Engineer: An arginine on one helix of the target meets all three binding loops of this nanobody. The target is a DUF2258 domain-containing protein from Nitrososphaerota.

Its sequence is: MPKLQTGTVIVGYYATKIRRALFAQNRELLKTGQLEASEVARAAGELNQKLYTALVEKLVLSKGDIVRVEIEYTVENSKIIWNFDSLKVGVYRRVDPDTVEAALKAIRQEKLQVEANG

The starting binder is: QVQLQQSGGGLVQAGGSLRLSCAASGRTFSDDPMGWFRQAPGKEREFVGGIEDVGGYTTYADSVRGRFTISRDDAKATVYLQMNSLKPEDTAVYYCATPRPFHSYIYDGRHLIWGQGTQVTVSS

Predicted starting complex, target first:
Amino acid sequence: MPKLQTGTVIVGYYATKIRRALFAQNRELLKTGQLEASEVARAAGELNQKLYTALVEKLVLSKGDIVRVEIEYTVENSKIIWNFDSLKVGVYRRVDPDTVEAALKAIRQEKLQVEANG
Amino acid sequence: QVQLQQSGGGLVQAGGSLRLSCAASGRTFSDDPMGWFRQAPGKEREFVGGIEDVGGYTTYADSVRGRFTISRDDAKATVYLQMNSLKPEDTAVYYCATPRPFHSYIYDGRHLIWGQGTQVTVSS
Repeated sequence: MPKLQTGTVIVGYYATKIRRALFAQNRELLKTGQLEASEVARAAGELNQKLYTALVEKLVLSKGDIVRVEIEYTVENSKIIWNFDSLKVGVYRRVDPDTVEAALKAIRQEKLQVEANG
Repeated sequence: QVQLQQSGGGLVQAGGSLRLSCAASGRTFSDDPMGWFRQAPGKEREFVGGIEDVGGYTTYADSVRGRFTISRDDAKATVYLQMNSLKPEDTAVYYCATPRPFHSYIYDGRHLIWGQGTQVTVSS
């Protein structure tokens, strides 16, 4: 059973990665005319729209957050049919860069304080 | 943000040819599919054709299949619409489009960034 996997990607790129992977996985069927390019695009759009709802609208992820997507599908009668029961999504939120910098600033301020007292 | 700058429209006799250009500026071009739409007076904007970012795959509306050809030049960040065997019914404002961030589907006219539009007029 064919499986689409993105690996680790930033949220800003998941839709492109899925589209490109789906075209690449079905290159032979596209070459022989057993699948039309419009059907591959439709299927990628279907999955990407559902993921948009989950990742962007519900989870409110930013473009710099990390996602991994994995889903199985079949190709039947020149149609791509997703098995949504097989959908697995890993989600990794970034710590805000300003929060990280604030923590680093505390380290820098402690060093300056030690030098001034010394 | 991507900005789409169109060129190449004008007046042409029925049976003639015209080539439209759509140049992207600002952000990255090569990762996005591109589409062409048109809107005739008093009608809704309709899909004309599209080209994927990978493999050069194209899709066309039935009304233009065999007469219009889409190509892209990633080095120039430009997509082209070659229109041959033009008919008065092809008279419209033509728009190029590409998906907004997080989106990837160009065929239904939703969630797209649009060019400014180019008038094409086909005289009988």

Analyst: That is target Arg19, numbering sequentially along each chain instead of by an antibody scheme. It and neighbouring Arg20 face acidic residues in the binder's CDR1 and CDR2 loops, while binder aromatics cover less polar patches nearby. Every structure and binding change here is a computational prediction, unconfirmed by measurement.

Engineer: What happens with glutamate in place of Asp32, in the binder's CDR1?

Analyst: Predicted binding is greatly improved. Aspartate only grazes target Arg19, whereas glutamate forms a salt bridge with it, and also packs against and hydrogen-bonds to target Thr16. The extra methylene probably supplies the reach. This mutation carries forward.

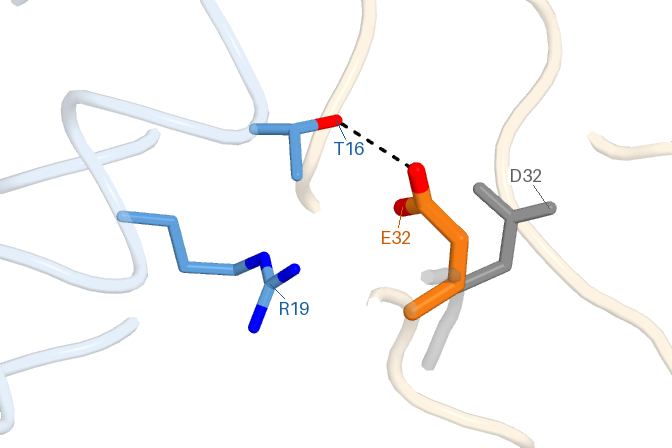
Glutamate in place of Asp32 near Thr16 and Arg19, with the old side chain gray, the new one orange and target residues blue. Only one of the repeated predictions is pictured each time, with dashes for its possible hydrogen bonds; the discussion ignores those that don't recur across predictions.

Engineer: And glycine in place of Asp31 in CDR1, with leucine in place of Pro101 in CDR3?

Analyst: The pair is expected to reduce affinity sharply. Leucine reaches target Lys63, but glycine offers only backbone hydrogen bonds, giving up aspartate's contacts with target Tyr13 and salt bridge to Arg20. This variant cannot separate the two mutations' effects.

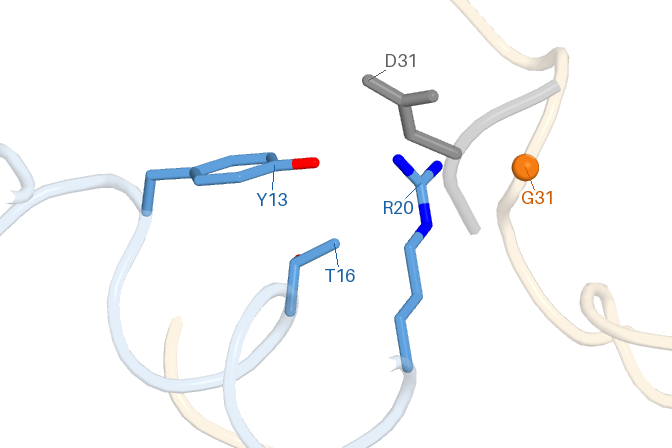
Glycine in place of Asp31, with target Tyr13, Thr16 and Arg20.

Engineer: What about glutamate in place of binder Asp31?

Analyst: Predicted binding is essentially unchanged. Glutamate preserves the hydrogen bond and packing with target Tyr13, and trades the Arg20 salt bridge for packing against that residue. With no clear gain, aspartate stays.

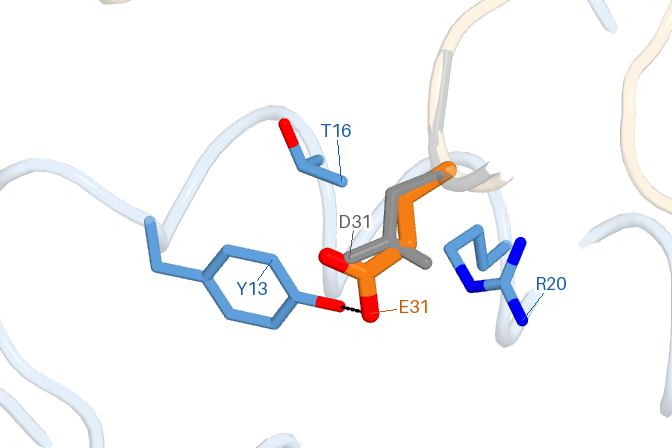
Glutamate in place of Asp31, with target Tyr13, Thr16 and Arg20.

Engineer: In CDR2, how does methionine in place of Tyr57 fare?

Analyst: It is predicted to be very damaging. Tyrosine spans target Phe23, Leu30 and Ala37, while methionine touches only Leu30. A flexible chain apparently covers this patch less well than a flat ring.

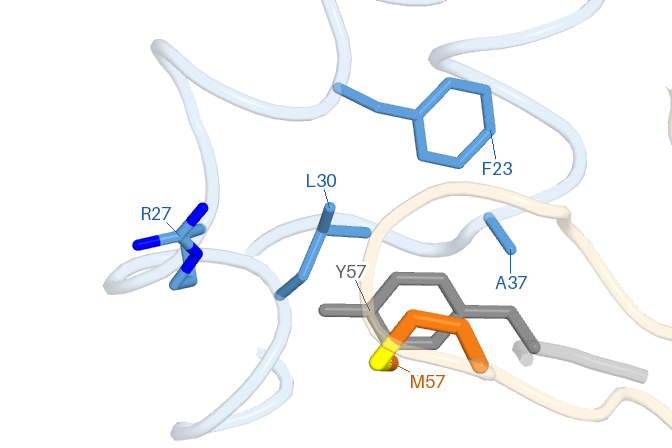
Methionine in place of Tyr57, with target Phe23, Arg27, Leu30 and Ala37.

Engineer: Suppose the binder has tryptophan in place of Asp31.

Analyst: Predicted binding is greatly reduced. The contacts with target Tyr13 and the salt bridge to Arg20 vanish, leaving a backbone hydrogen bond to Arg20. A bulky, neutral ring seems a poor substitute for a carboxylate here.

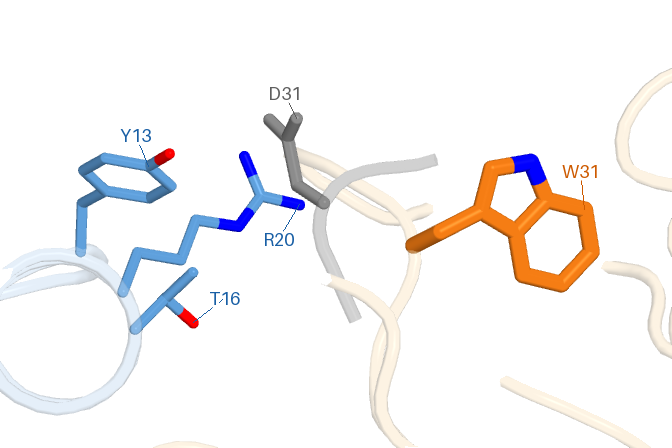
Tryptophan in place of Asp31, with target Tyr13, Thr16 and Arg20.

Engineer: What does glutamate in place of Asp53 do in CDR2?

Analyst: It is expected to reduce affinity substantially. Either acid forms salt bridges with target Arg19 and Arg20 and rests against Arg20, so the contacts do not explain the loss.

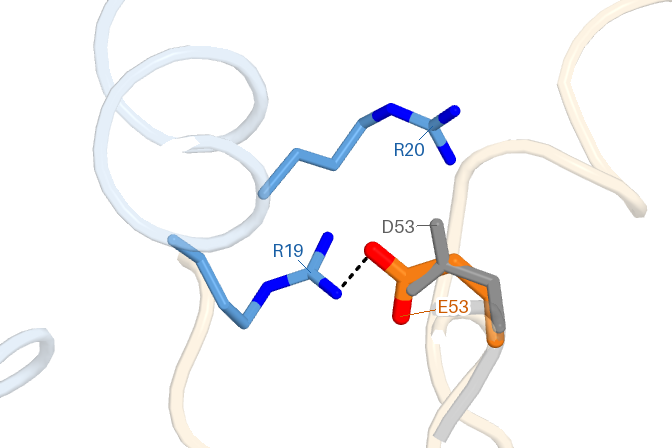
Glutamate in place of Asp53, with target Arg19 and Arg20.

Engineer: And threonine in place of binder Pro101?

Analyst: That is predicted to be highly damaging. Neither residue makes lasting contact with the target, yet binder Asp31 loses its hydrogen bond to target Tyr13, and binder Glu32 its hydrogen bond to target Thr16 and salt bridge to Arg19. Proline's rigidity may help position the loops.

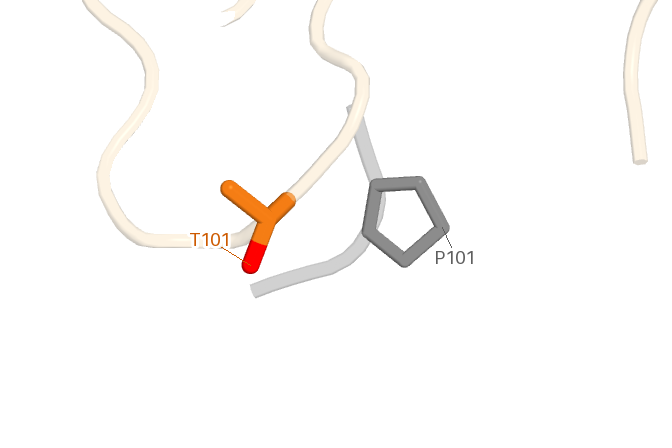
Threonine in place of Pro101, with the old binder laid onto the new pose and no target residue close enough to draw.

Engineer: How about glycine in place of binder Tyr57?

Analyst: Predicted binding is severely reduced. No reliable bound arrangement emerges, so the new contacts are unknown. Removing the ring that covers target Phe23, Leu30 and Ala37 plausibly removes an anchor.

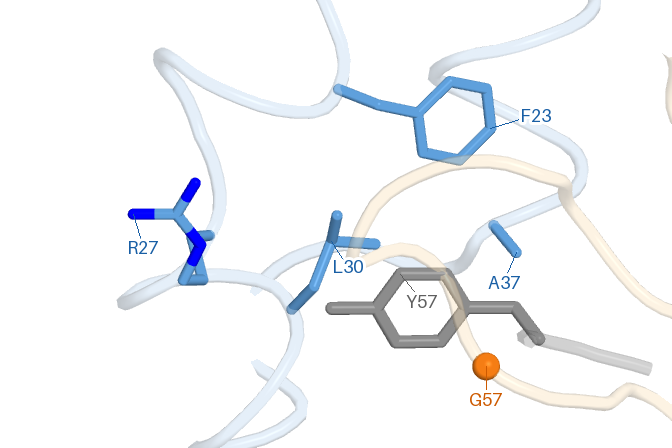
Glycine in place of Tyr57, with target Phe23, Arg27, Leu30 and Ala37.

Engineer: What if the binder takes phenylalanine in place of Tyr57 and, in CDR3, tyrosine in place of Phe102?

Analyst: Together they are expected to enhance affinity. Ring 57 keeps target Leu30 and exchanges Phe23 and Ala37 for Arg27 and Lys31. Ring 102 keeps target Tyr14 and Tyr52 and gains Ala15, but leaves Val11, Gly12, Val56 and Lys63. Binder Val54 also meets target Ala24. Neither mutation can be credited alone, and both join Glu32 in the best design so far.

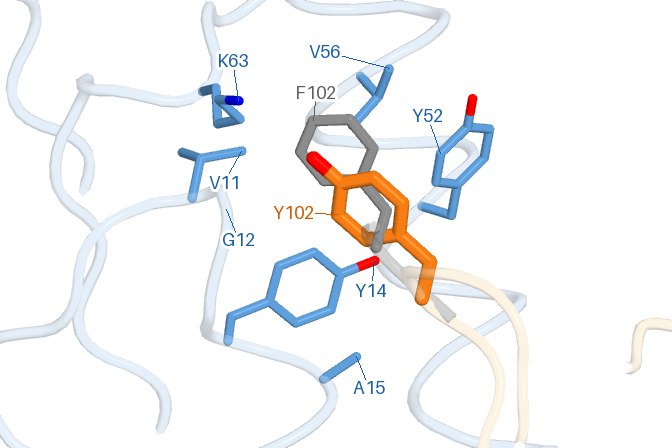
Tyrosine in place of Phe102, with target Val11, Gly12, Tyr14, Ala15, Tyr52, Val56 and Lys63.

Engineer: Consider glutamate in place of Pro33 in CDR1, with lysine in place of Tyr105 in CDR3.

Analyst: This variant is predicted to be very damaging, and it cannot be placed on the target with confidence. Proline ordinarily lies against target Arg19, and tyrosine against target Ala41 and Arg42. Disturbing either could be responsible.

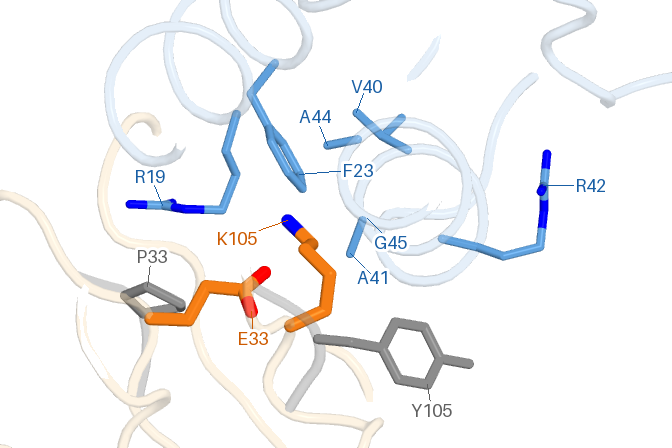
Lysine in place of Tyr105 and glutamate in place of Pro33, laid onto the earlier design's pose near target Arg19, Phe23, Ala41 and Arg42.

Engineer: And the same glutamate in place of Pro33, with valine in place of Tyr105?

Analyst: Again, predicted binding is greatly reduced. Valine keeps target Ala41 but swaps Arg42 for Gly45, and glutamate merely brushes target Arg19 despite its opposite charge. Losing proline is common to both variants, though neither isolates it.

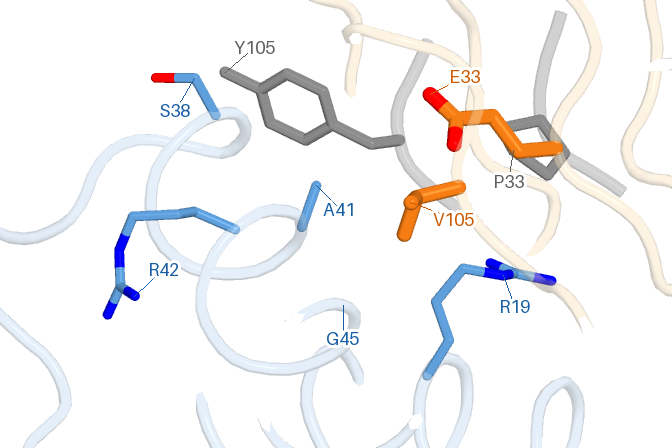
Valine in place of Tyr105 and glutamate in place of Pro33, with target Arg19, Ser38, Ala41, Arg42 and Gly45.

Engineer: What comes of aspartate in place of binder Phe57?

Analyst: It is expected to reduce affinity markedly. Aspartate gains a salt bridge to target Arg27 and touches Ala37, but abandons the ring's packing on Arg27, Leu30 and Lys31. As with methionine and glycine, the likely lesson is that this patch prefers an aromatic surface.

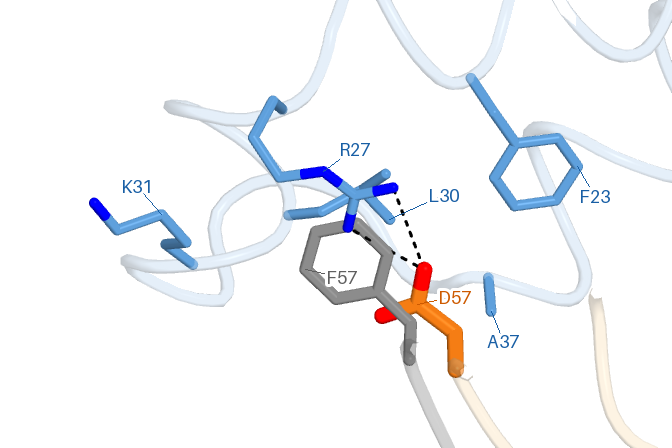
Aspartate in place of Phe57, with target Phe23, Arg27, Leu30, Lys31 and Ala37.

Engineer: How does glutamate in place of Asp53 fare in the current binder?

Analyst: Here too it is predicted to be strongly damaging. It keeps the salt bridge to target Arg19 but only packs against Arg20, while binder Asp31 and Glu32 lose their bonds to Arg19. The longer acid may fit this crowded network poorly, even when its contacts survive, as in the earlier variant.

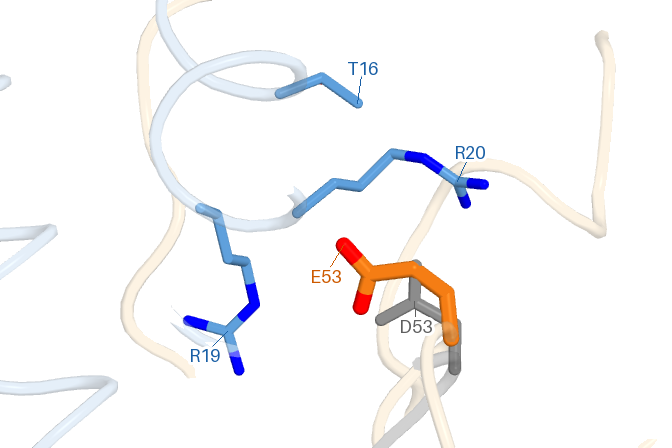
Glutamate in place of Asp53, with target Thr16, Arg19 and Arg20.

Engineer: What about lysine in place of Tyr107, in CDR3?

Analyst: The mutation is predicted to be advantageous, and it carries forward. Tyrosine rests on target Ala37, Ser38 and Ala41, whereas lysine has no persistent partner. The benefit may be indirect: binder Glu32, Asp53 and Phe57 gain packing on target Thr16, Arg20 and Phe23, respectively. Other contacts lapse, including those with target Lys31 and Ala15, so that explanation is tentative.

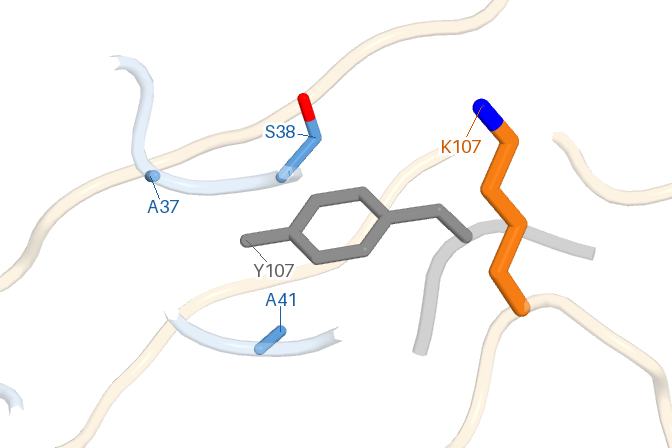
Lysine in place of Tyr107, with target Ala37, Ser38 and Ala41.

Engineer: And leucine in place of binder Pro33?

Analyst: Against the best design so far, predicted binding is much reduced. Leucine still touches target Arg19, but binder Asp31 loses its hold on target Tyr13 and its backbone hydrogen bond to Arg19. Proline probably shapes CDR1, and new packing by binder Thr59 on target Ala37 and Ser38 does not compensate.

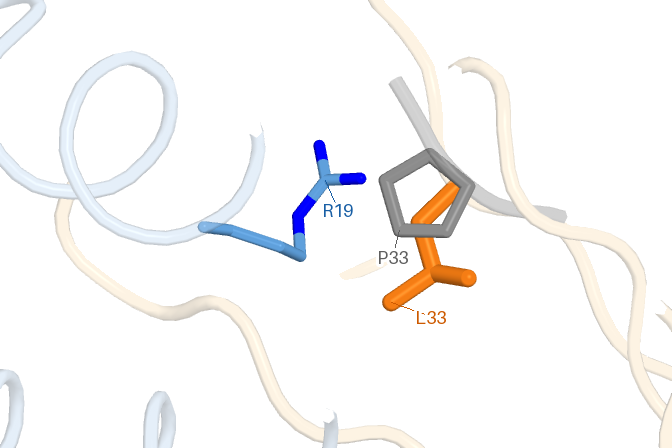
Leucine in place of Pro33, with target Arg19.

Engineer: What happens with leucine in place of binder Tyr102?

Analyst: It is expected to reduce affinity greatly. In the best design so far, tyrosine contacts target Val11, Tyr14, Tyr52, Val56 and Lys63, with a backbone hydrogen bond to Tyr14. Leucine retains only the packing on Tyr14 and Tyr52, suggesting that it underfills the site.

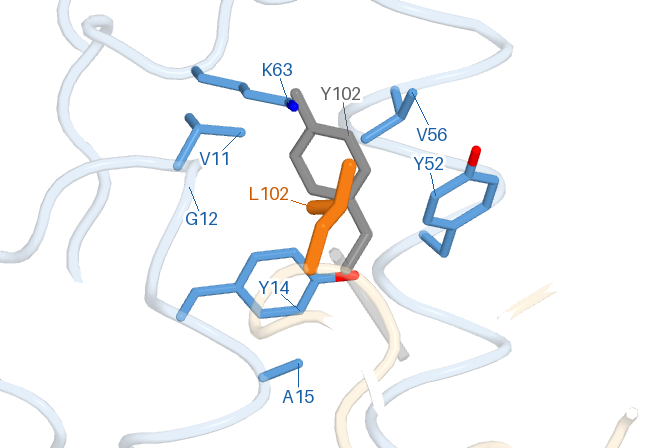
Leucine in place of Tyr102, with target Val11, Gly12, Tyr14, Ala15, Tyr52, Val56 and Lys63.

Engineer: Suppose the binder has leucine in place of Asp31 and tryptophan in place of His103, in CDR3.

Analyst: The combination is predicted to be very damaging. Tryptophan adds target Gln49 to histidine's contact with Tyr52, but leucine forfeits target Tyr13 and the Arg20 salt bridge, and binder Glu32 parts from target Thr16. That echoes the other variants lacking an acid at 31, although tryptophan may contribute.

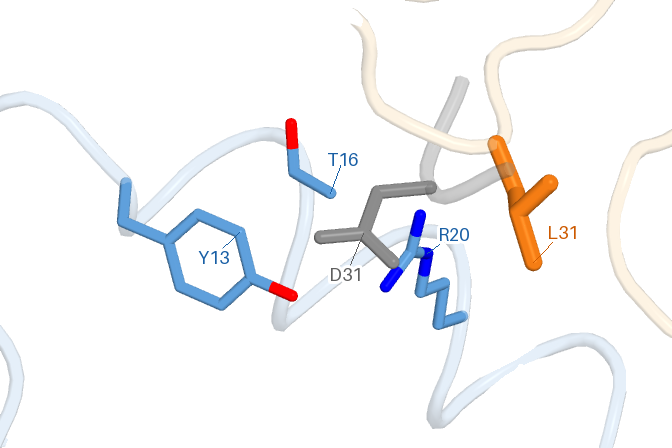
Leucine in place of Asp31, with target Tyr13, Thr16 and Arg20.

Engineer: How about asparagine in place of Ser104, in CDR3?

Analyst: Predicted binding is sharply reduced. Like serine, asparagine lies against target Arg19 and hydrogen-bonds to Asn48, and it adds a bond to the backbone of Ala15. However, binder Tyr102 loses its backbone bond to target Tyr14, and binder Glu32 and Val54 lose packing on target Thr16 and Ala24. The larger side chain may shift the interface.

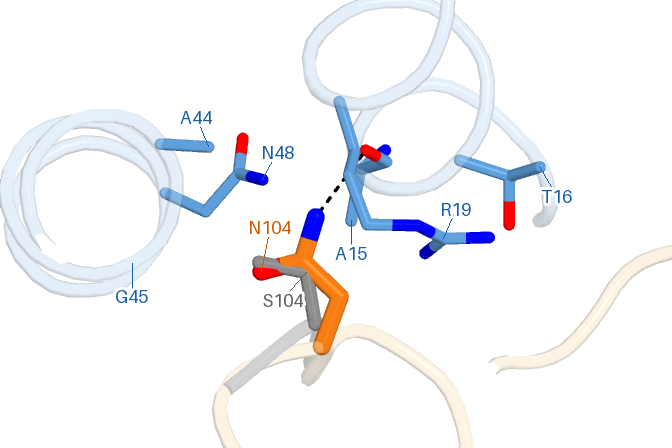
Asparagine in place of Ser104, with target Ala15, Thr16, Arg19, Ala44, Gly45 and Asn48.

Engineer: Which design is best overall?

Analyst: The binder carrying Glu32, Phe57, Tyr102 and Lys107. Its predicted binding is greatly improved over the start, and its interface is modelled with confidence.

Its sequence is: QVQLQQSGGGLVQAGGSLRLSCAASGRTFSDEPMGWFRQAPGKEREFVGGIEDVGGFTTYADSVRGRFTISRDDAKATVYLQMNSLKPEDTAVYYCATPRPYHSYIKDGRHLIWGQGTQVTVSS

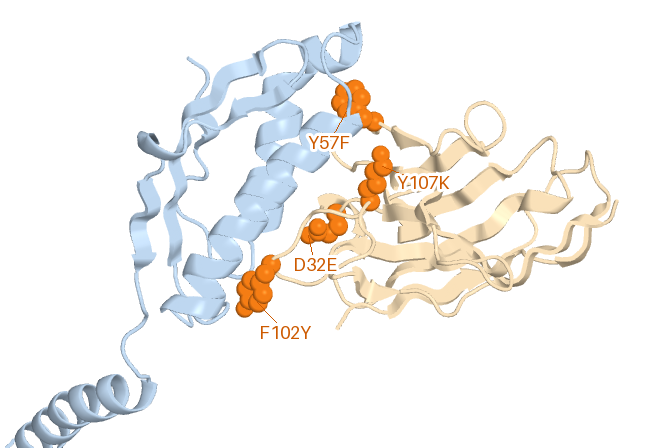
The final complex, with the target pale blue, the binder pale orange and side chains that differ from the start as orange spheres.

Engineer: So what does this target want from a binder?

Analyst: The predictions favor acids of particular lengths around target Arg19 and Arg20: aspartate or glutamate at binder position 31, glutamate at 32 and aspartate at 53. They favor aromatic rings at binder position 57, over target Phe23 and Leu30, and at 102, against target Tyr14 and Tyr52. They also favor keeping binder Pro33 and Pro101, probably for loop shape, and the small Ser104, while lysine is preferred to tyrosine at 107. Binder Glu52, Val54, His103 and Tyr105 make contacts too, but no variant tests them alone.

On these predictions, avoid removing the acid at 31, lengthening 53 or 104, replacing those prolines, or giving up the rings at 57 and 102. Be wary of any new salt bridge or hydrogen bond that costs the packing around it.